Scientist: The site on this bacterial VOC family protein mixes aromatic rings, charged side chains and backbone groups across strands and loops. How can a nanobody cover the nonpolar parts while giving the polar ones partners in place of water?

The target is: MACDRIDHIAIPVSDVAQAVSWYRQQFRCAVTYEDATWAMLEFANLRLAFVLPEQHPPHIAFRHPQAATFGPLKTHRDGTRSCYTSDIAGNVIEMLQDEPVN

The starting nanobody is: QVQLVESGGGLAQAGGSLRLSCAASGRTDSIDYMAWFRQPPGKEREFVAAGSVNMKNRYYADSVKGRFTISRDNAKNTVYLQMNSLKPEDTAVYYCAAIADDDDYSHGAEFYWGQGTQVTVSS

Backbone model:
């Protein structure tokens, strides 16, 4: 049975640069994006983001074959399509449409 | 850019009801998710209720479950919080929040916040 994929996890931090520095000291990972309010690290199996939670919602992003059932999808510059919703416990989640990139 | 304006706050007696409104304007087509938070006197802001833009997924903090209901009027881009069986501990400034994906990057959703509306519940 092939399991579905988690695309990325965004966790709350109080200082993005400090979090990036700390994680890069502990782990071998690449910084693929960073500004004052959020950053993205690439690990072998997952992407990990840090966010200032008052500006960007902490969330888990899943790839889903029918993401549009959760809401209207938005198309981003990289061709991905997604929407934000929440699970039964109120955690913010992002549903990415699981599709080939054209 | 999304702007949020709360209204409907005020004074209530314990056991009473209030209905809060949050009108959204600007790039409202970017909104995926709307929520209510509250900040009681001397405490940190806490989650109250949330719903996806189509309201198929709705969630409530345990302290308000069964008493508060979130709903939306799509025609007016307005979210409501119906507050029933009010208790003195519901006294707080209530904030409307929206999560909007108006960044072109797939990971860059933004929170937008209203100015807040005071709710005071007397015993």
């Amino acid at each position: 049975m092939a399991c579905d994929r988690i695309d990325h996890i965004a966790i709350p931090v109080s200082d993005v640069a400090q979090a990036v520095s700390w994680y890069r000291q502990q782990f071998r990972c690449a910084v693929t994006y960073e500004d004052a309010t959020w950053a993205m690290l690439e690990f072998a199996n997952l992407r990990l983001a840090f966010v200032l939670p008052e500006q960007h919602p902490p969330h888990i992003a899943f790839r889903h074959p029918q993401a549009a059932t959760f809401g209207p999808l938005k198309t981003h510059r990289d061709g991905t399509r997604s929407c934000y919703t929440s699970d039964i416990a109120g955690n913010v989640i992002e549903m990415l449409q699981d599709e080939p990139v054209n | 850019q999304v702007q949020l304006v709360e209204s409907g706050g005020g004074l209530a007696q314990a056991g009473g009801s209030l209905r809060l409104s949050c009108a959204a304007s600007g790039r409202t087509d970017s909104i995926d998710y709307m929520a209510w938070f509250r900040q009681p006197p001397g405490k940190e802001r806490e989650f109250v209720a949330a719903g996806s833009v189509n309201m198929k997924n709705r969630y409530y903090a345990d302290s308000v479950k069964g008493r508060f209901t979130i709903s939306r009027d799509n025609a007016k881009n307005t979210v409501y919080l119906q507050m029933n069986s009010l208790k003195p501990e519901d006294t707080a400034v209530y904030y409307c929040a929206a999560i909007a994906d108006d960044d072109d990057y797939s990971h860059g959703a933004e929170f937008y916040w209203g100015q807040g509306t005071q709710v005071t519940v007397s015993s």

Colleague: We can judge each candidate against the incumbent, the best design so far. All structures and binding effects here are computed predictions, not experimental measurements. Replacements are always in the binder, and numbering is sequential along each chain, with no antibody scheme.

Scientist: What do Asp32→Trp in CDR1 and Asp101→Ser in CDR3 do together?

Colleague: The starting nanobody has no reliable placement on the target, so neither aspartate has known contacts. Predicted binding is weaker. The candidate's placement is also uncertain, leaving the loss unexplained.

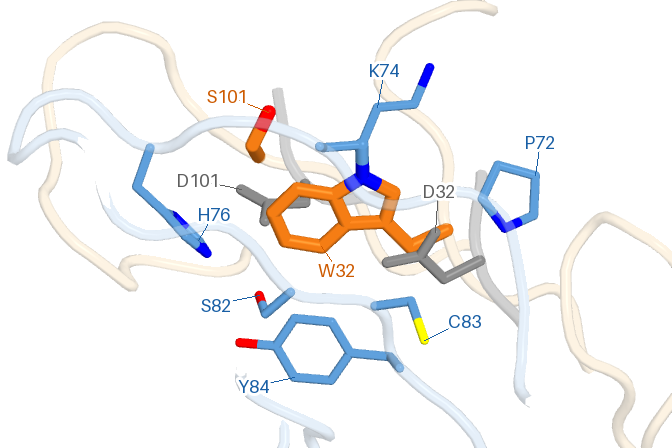
Asp32→Trp and Asp101→Ser near target Lys74, His76 and Tyr84, with old side chains gray, new ones orange and target residues blue. Here and below, any dashes link polar atoms that lie close in one sampled model; the description keeps to bonds found in a majority of the models.

Scientist: And Ile99→Phe with Asp101→Asn, both in CDR3?

Colleague: Their original partners are likewise unknown. The pair is expected to reduce affinity, again without a trustworthy pose. Both candidates so far remove the charge at binder position 101, but neither isolates that change.

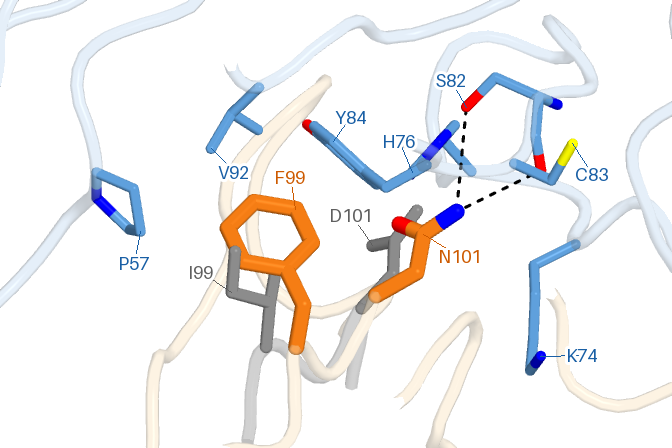
Ile99→Phe and Asp101→Asn near target Pro57, Lys74, Tyr84 and Val92.

Scientist: What about Tyr59→Phe in CDR2?

Colleague: That removes a hydroxyl with no assignable partner. Predicted affinity is essentially unchanged, and no dependable contacts explain why. The starting design remains the incumbent.

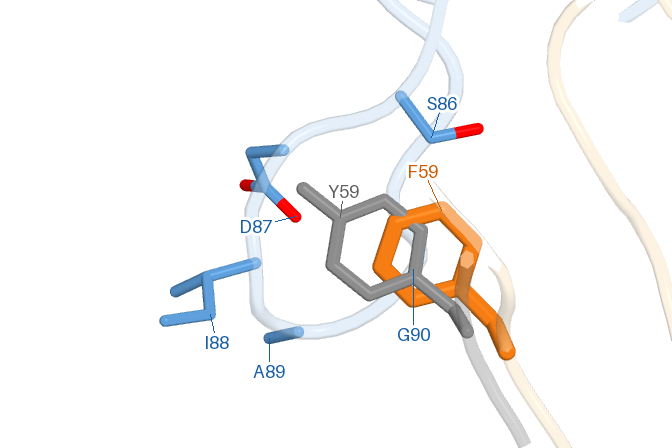
Tyr59→Phe beside target Ser86, Ile88 and Ala89.

Scientist: Suppose Ile31→Gln in CDR1 comes with Phe111→Leu in CDR3.

Colleague: Neither original side chain can be located against the target. This is a poorer predicted binder, and its pose is too uncertain to implicate either replacement.

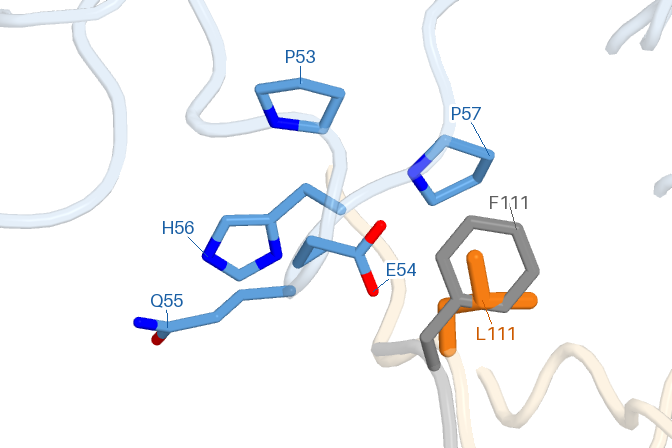
Phe111→Leu beside the target loop from Pro53 to Pro57.

Scientist: And Phe111→Ile alone?

Colleague: A branched side chain replaces a ring whose contacts are unresolved. Predicted binding stays about the same, so phenylalanine is kept. The candidate does have a credible pose, with Ile111 against target Gln55, His56 and Pro57 and a backbone-to-backbone hydrogen bond to Gln55.

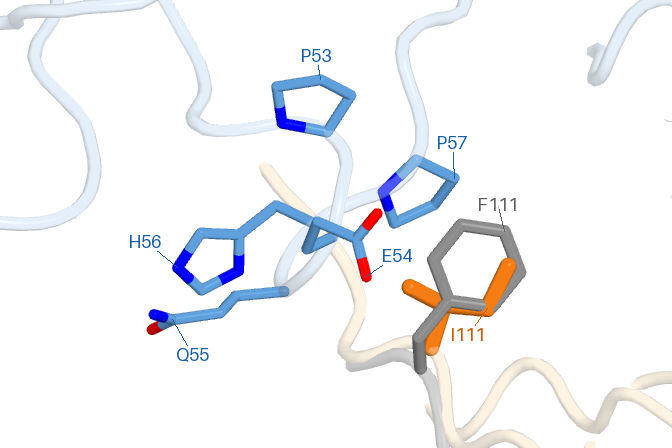
Phe111→Ile beside target Gln55, His56 and Pro57.

Scientist: What happens with Gly108→Pro in CDR3?

Colleague: The glycine has no established contacts. The replacement is expected to enhance affinity, and this candidate becomes the incumbent. Pro108 rests against target Trp38 and His56. Its ring probably supplies nonpolar surface to those aromatic side chains while limiting the loop's flexibility.

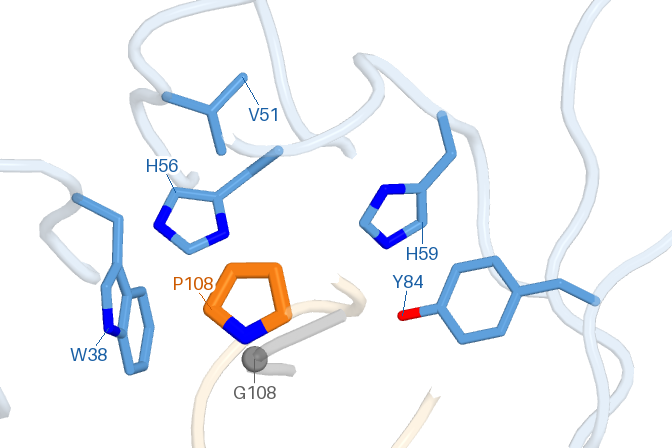
Gly108→Pro near target Trp38 and His56.

Scientist: How about Val53→Phe in CDR2 with Ala109→Leu in CDR3?

Colleague: Val53 touches target Pro72. Ala109 lies against target Pro57 and Tyr84, and its backbone hydrogen-bonds to His56 and Tyr84. Predicted affinity falls sharply, and the pose becomes unreliable. Either larger side chain may crowd its site.

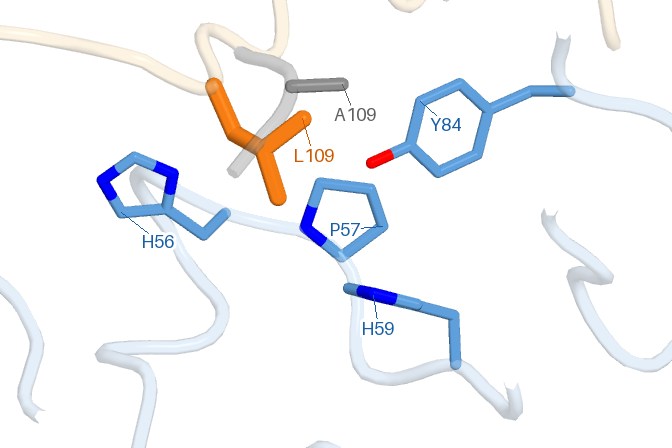
Ala109→Leu among target His56, Pro57, His59 and Tyr84.

Scientist: What does Phe111→Trp do?

Colleague: In the incumbent, Phe111 contacts target Pro57 and shares a backbone hydrogen bond with Gln55. The candidate is predicted to bind more tightly, so tryptophan is carried forward. It keeps that bond, adds one to the backbone of target Pro53, and spreads over Glu54 through Pro57. The broad indole probably covers this loop more fully than phenylalanine or isoleucine can.

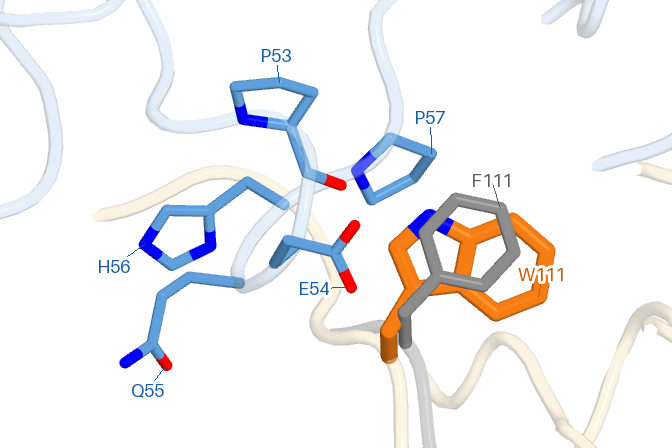
Phe111→Trp beside target residues Pro53 to Pro57.

Scientist: And Tyr33→His in CDR1 with Asn57→Asp in CDR2?

Colleague: Tyr33 lies on target Thr85 and Ser86, while Asn57 hydrogen-bonds to Thr85. Predicted binding is much weaker, with no convincing pose. The smaller ring may cover less of the strand, or aspartate may fail to supply a needed hydrogen-bond donor.

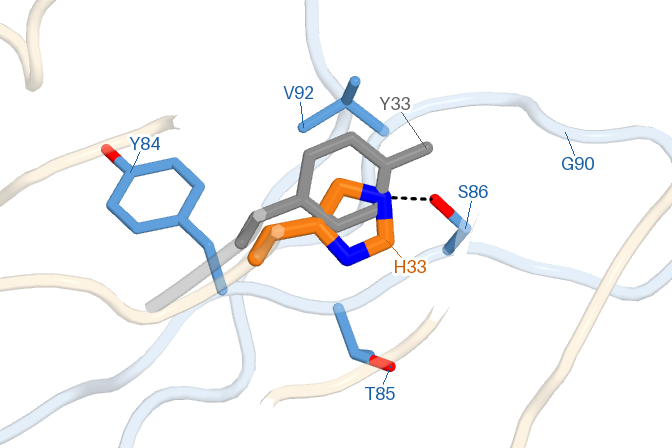
Tyr33→His near target Tyr84, Thr85, Ser86 and Val92.

Scientist: What about Asn57→Leu by itself?

Colleague: That swaps the amide bonded to target Thr85 for a hydrocarbon of similar size. It is expected to reduce affinity greatly, and the binder can no longer be placed reliably. The amide's hydrogen bonding probably matters, which would also fit the aspartate result.

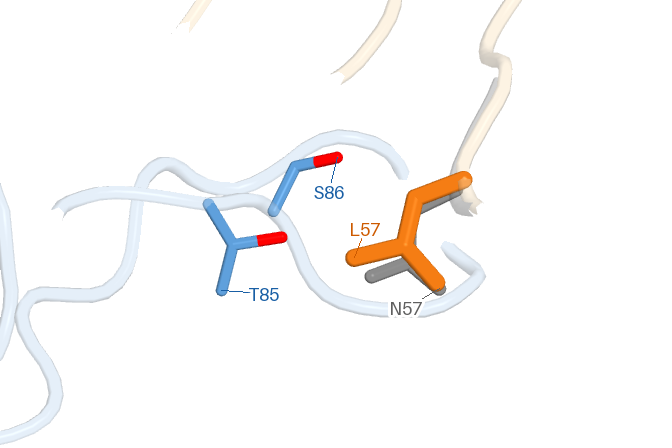
Asn57→Leu laid onto the incumbent's pose, beside target Thr85 and Ser86.

Scientist: Consider Asp32→Gln in CDR1 with Asn54→Asp in CDR2.

Colleague: Asp32 forms a salt bridge with target Lys74, touches Cys83 and Tyr84, and hydrogen-bonds to the Tyr84 backbone. Asn54 only grazes target Phe70 and Gly71. Predicted affinity rises, and both replacements are kept. Gln32 lies against target Lys74 and Tyr84, and Asp54 meets target Pro72. Binder Asp103 now pairs with Lys74, which may compensate for the lost bridge, though neither replacement can take sole credit.

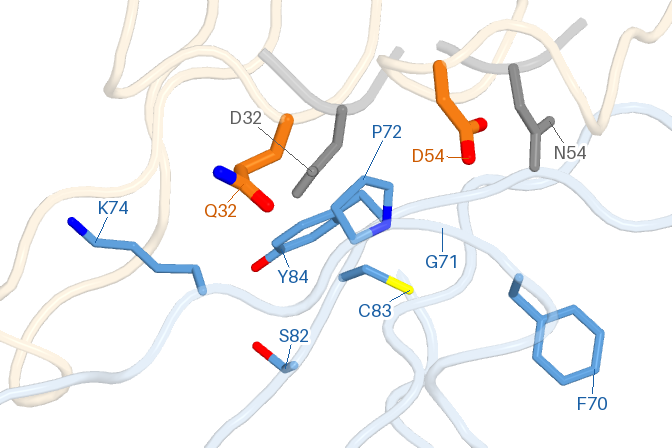
Asp32→Gln and Asn54→Asp near target Pro72, Lys74 and Tyr84.

Scientist: What of Tyr105→Phe and Pro108→Leu in CDR3?

Colleague: Tyr105 contacts target His76, Thr80, Glu94 and Leu96, hydrogen-bonding to Glu94. Pro108 sits on target Trp38 and His56. This candidate is predicted to bind more weakly. Leu108 keeps those partners and adds target Val51, but Phe105 makes no consistent contact, and binder Asp103 loses its bonds to target Lys74 and Arg77. The missing hydroxyl, the lost proline rigidity or both may unsettle the loop.

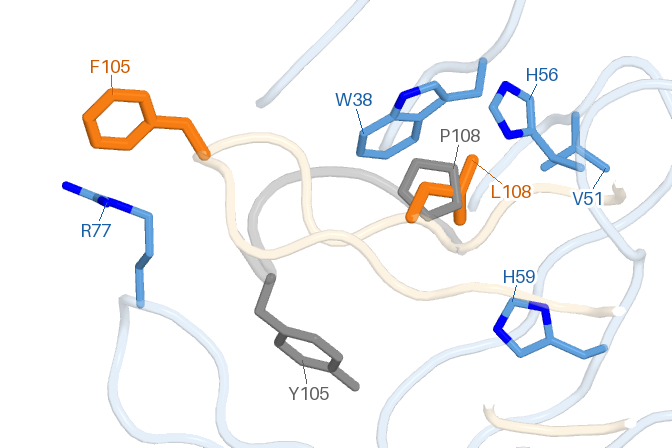
Tyr105→Phe and Pro108→Leu near target Trp38, Val51, His56 and Arg77, with the old binder laid onto the new pose.

Scientist: And Ser52→Asn in CDR2 with Ala109→Pro?

Colleague: Ser52 just brushes target Phe70 and Tyr84. Ala109 touches target Pro57 and Tyr84, with its backbone bonded to His56. Predicted binding is much stronger, making this the incumbent. Asn52 hydrogen-bonds to the backbone of target Phe70 and contacts Thr85, while Pro109 keeps alanine's contacts and adds target His59. Binder Asn57 trades a bond to the Phe70 backbone for bonds to Thr85 and the Ser86 backbone. A richer polar network and a stiffer CDR3 could both contribute.

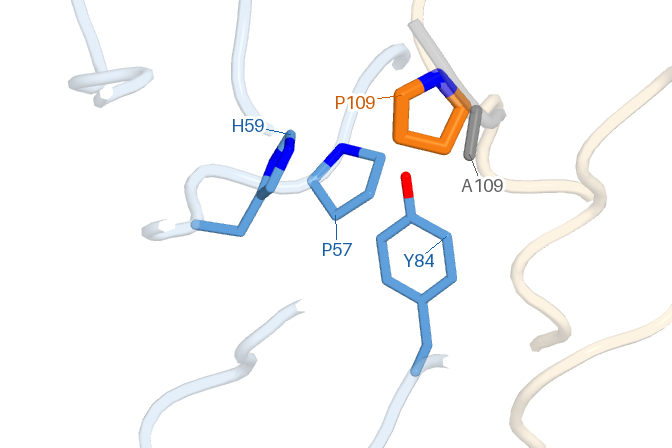
Ala109→Pro among target Pro57, His59 and Tyr84.

Scientist: What follows from Gln32→Leu with Trp111→Phe?

Colleague: Gln32 touches target Lys74 and Tyr84, and Trp111 covers target Glu54 through Pro57. The result is a far poorer predicted binder. Leu32 retains both neighbours, whereas Phe111 keeps its backbone bond but loses packing against Glu54 and Gln55. That fits the earlier preference for tryptophan, although leucine may share the cost.

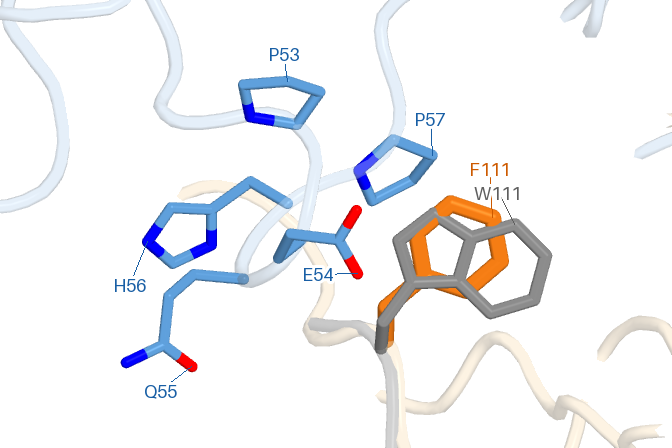
Trp111→Phe beside target Glu54, Gln55, His56 and Pro57.

Scientist: How does Asn52→Leu fare with Asp103→Glu in CDR3?

Colleague: Asn52 bonds to the target's Phe70 backbone and touches Thr85. Asp103 has its salt bridge to target Lys74 and a backbone bond with Arg77. Predicted affinity falls steeply, and no reliable pose emerges. Leucine cannot reproduce the amide's hydrogen bond, and glutamate may put its charge too far out, but either explanation is tentative.

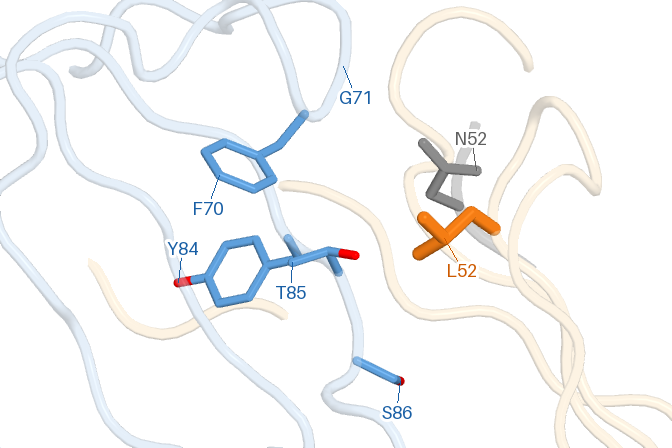
Asn52→Leu near target Phe70, Tyr84 and Thr85.

Scientist: And Asp103→Asn with Pro109→Met?

Colleague: Asp103 holds target Lys74 and Arg77, while Pro109 fits against target Pro57, His59 and Tyr84. The pair is expected to reduce affinity substantially. Asn103 has no stable partner, and Met109 keeps only the backbone bond to target His56 and contact with Tyr84. Losing the charge and losing the compact ring are both plausible causes.

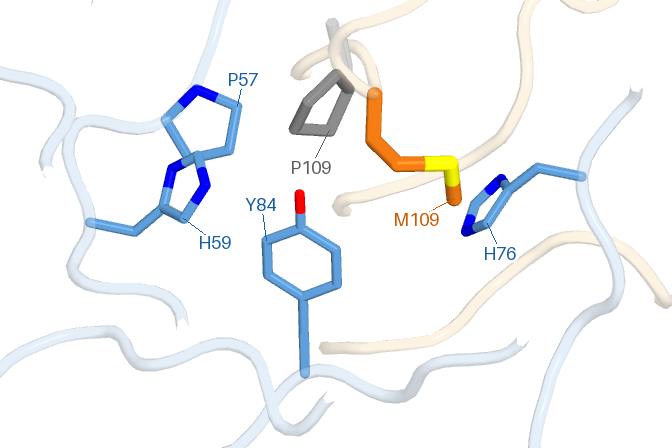
Pro109→Met near target Pro57, His59, His76 and Tyr84.

Scientist: What about Pro109→Tyr alone?

Colleague: Proline starts with the same packing and its backbone bond to target His56. The candidate is predicted to bind far more weakly. Tyr109 gains a hydrogen bond to target His76 but leaves His59, and binder Asp101 loses its contacts with target His76 and Tyr84. The large ring probably disrupts its neighbours, consistent with the leucine and methionine candidates at this position.

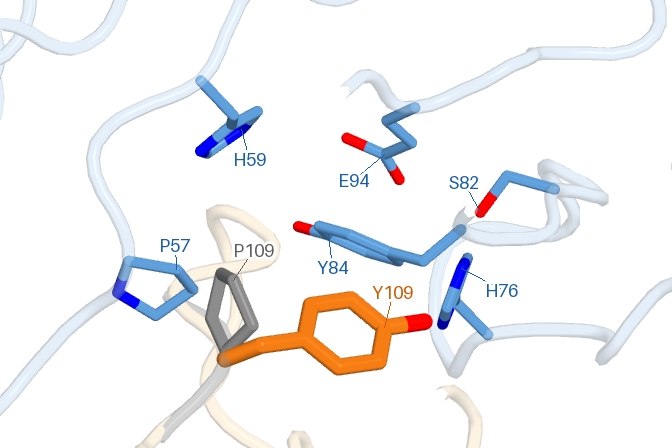
Pro109→Tyr among target Pro57, His59, His76 and Tyr84.

Scientist: Suppose Asp101→Pro accompanies Trp111→Phe.

Colleague: Asp101 touches target Lys74 and Tyr84 and hydrogen-bonds to His76, though it lies near the similarly charged Glu94. Trp111 spans target Glu54 through Pro57. Predicted binding is far weaker. Pro101 keeps the packing without the hydrogen bond, and Phe111 no longer reaches Glu54. Either loss could matter.

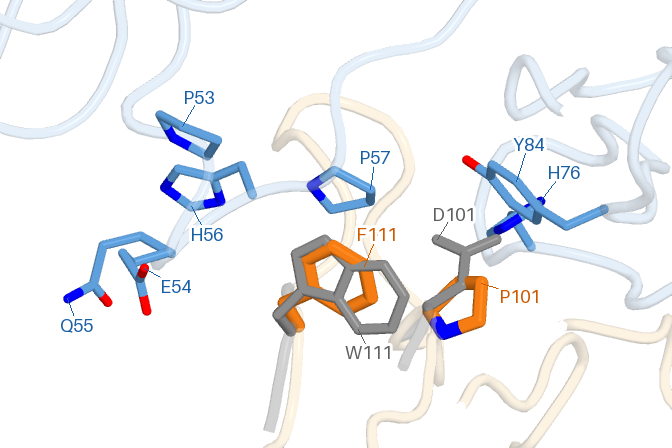
Asp101→Pro and Trp111→Phe with target Pro53 to Pro57, His76 and Tyr84.

Scientist: What do Asn52→Phe and Asp101→Gln do?

Colleague: Asn52 engages target Phe70 and Thr85, and Asp101 engages target Lys74, His76 and Tyr84. Predicted affinity falls a long way. Phe52 lies against target Gly71, Pro72, Cys83 and Tyr84 without the Phe70 bond, and binder Asn57 loses its bonds to target Thr85 and Ser86. Gln101 hydrogen-bonds to His76 and Tyr84 but leaves Lys74. Disruption of the CDR2 polar network may outweigh the new contacts, though the lost charge could also contribute.

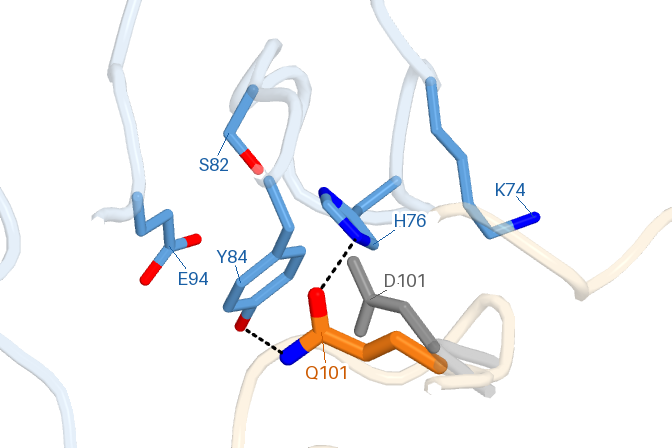
Asp101→Gln near target Lys74, His76, Tyr84 and Glu94.

Scientist: Which design comes out best overall?

Colleague: The one carrying Asp32→Gln, Ser52→Asn, Asn54→Asp, Gly108→Pro, Ala109→Pro and Phe111→Trp. It is a far better predicted binder than the start, with a confidently modelled interface.

Its sequence is: QVQLVESGGGLAQAGGSLRLSCAASGRTDSIQYMAWFRQPPGKEREFVAAGNVDMKNRYYADSVKGRFTISRDNAKNTVYLQMNSLKPEDTAVYYCAAIADDDDYSHPPEWYWGQGTQVTVSS

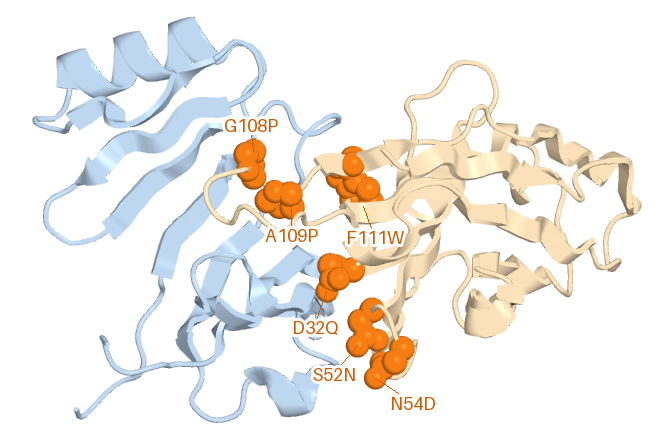
The whole final complex, with the target pale blue, the binder pale orange and side chains that differ from the start as orange spheres.

Scientist: So what does this target want from a binder?

Colleague: In CDR3, the predictions favor compact prolines at 108 and 109, against target Trp38, His56, Pro57, His59 and Tyr84, and a broad tryptophan at 111 over the target's Glu54 to Pro57 loop. Of these, only Pro108 and Trp111 show gains as single replacements. The favored design also keeps binder Asp101, Asp103 and Asp104 facing target His76, Lys74 and Arg77, respectively, and binder Tyr105 bonded to target Glu94.

In CDR2, they favor small amides at 52 and 57, bonding to the target's Phe70 backbone and to Thr85 and Ser86. In CDR1, Gln32 and Tyr33 cover target Tyr84 and its surroundings.

They argue against bulk at binder position 109 and leucine at 57. With less certainty, because the replacements come in pairs, they also disfavor hydrophobic residues at 52, changes to the aspartates at 101 and 103, and removal of the Tyr105 hydroxyl. Added nonpolar surface is favored where it fits and leaves the main polar contacts intact.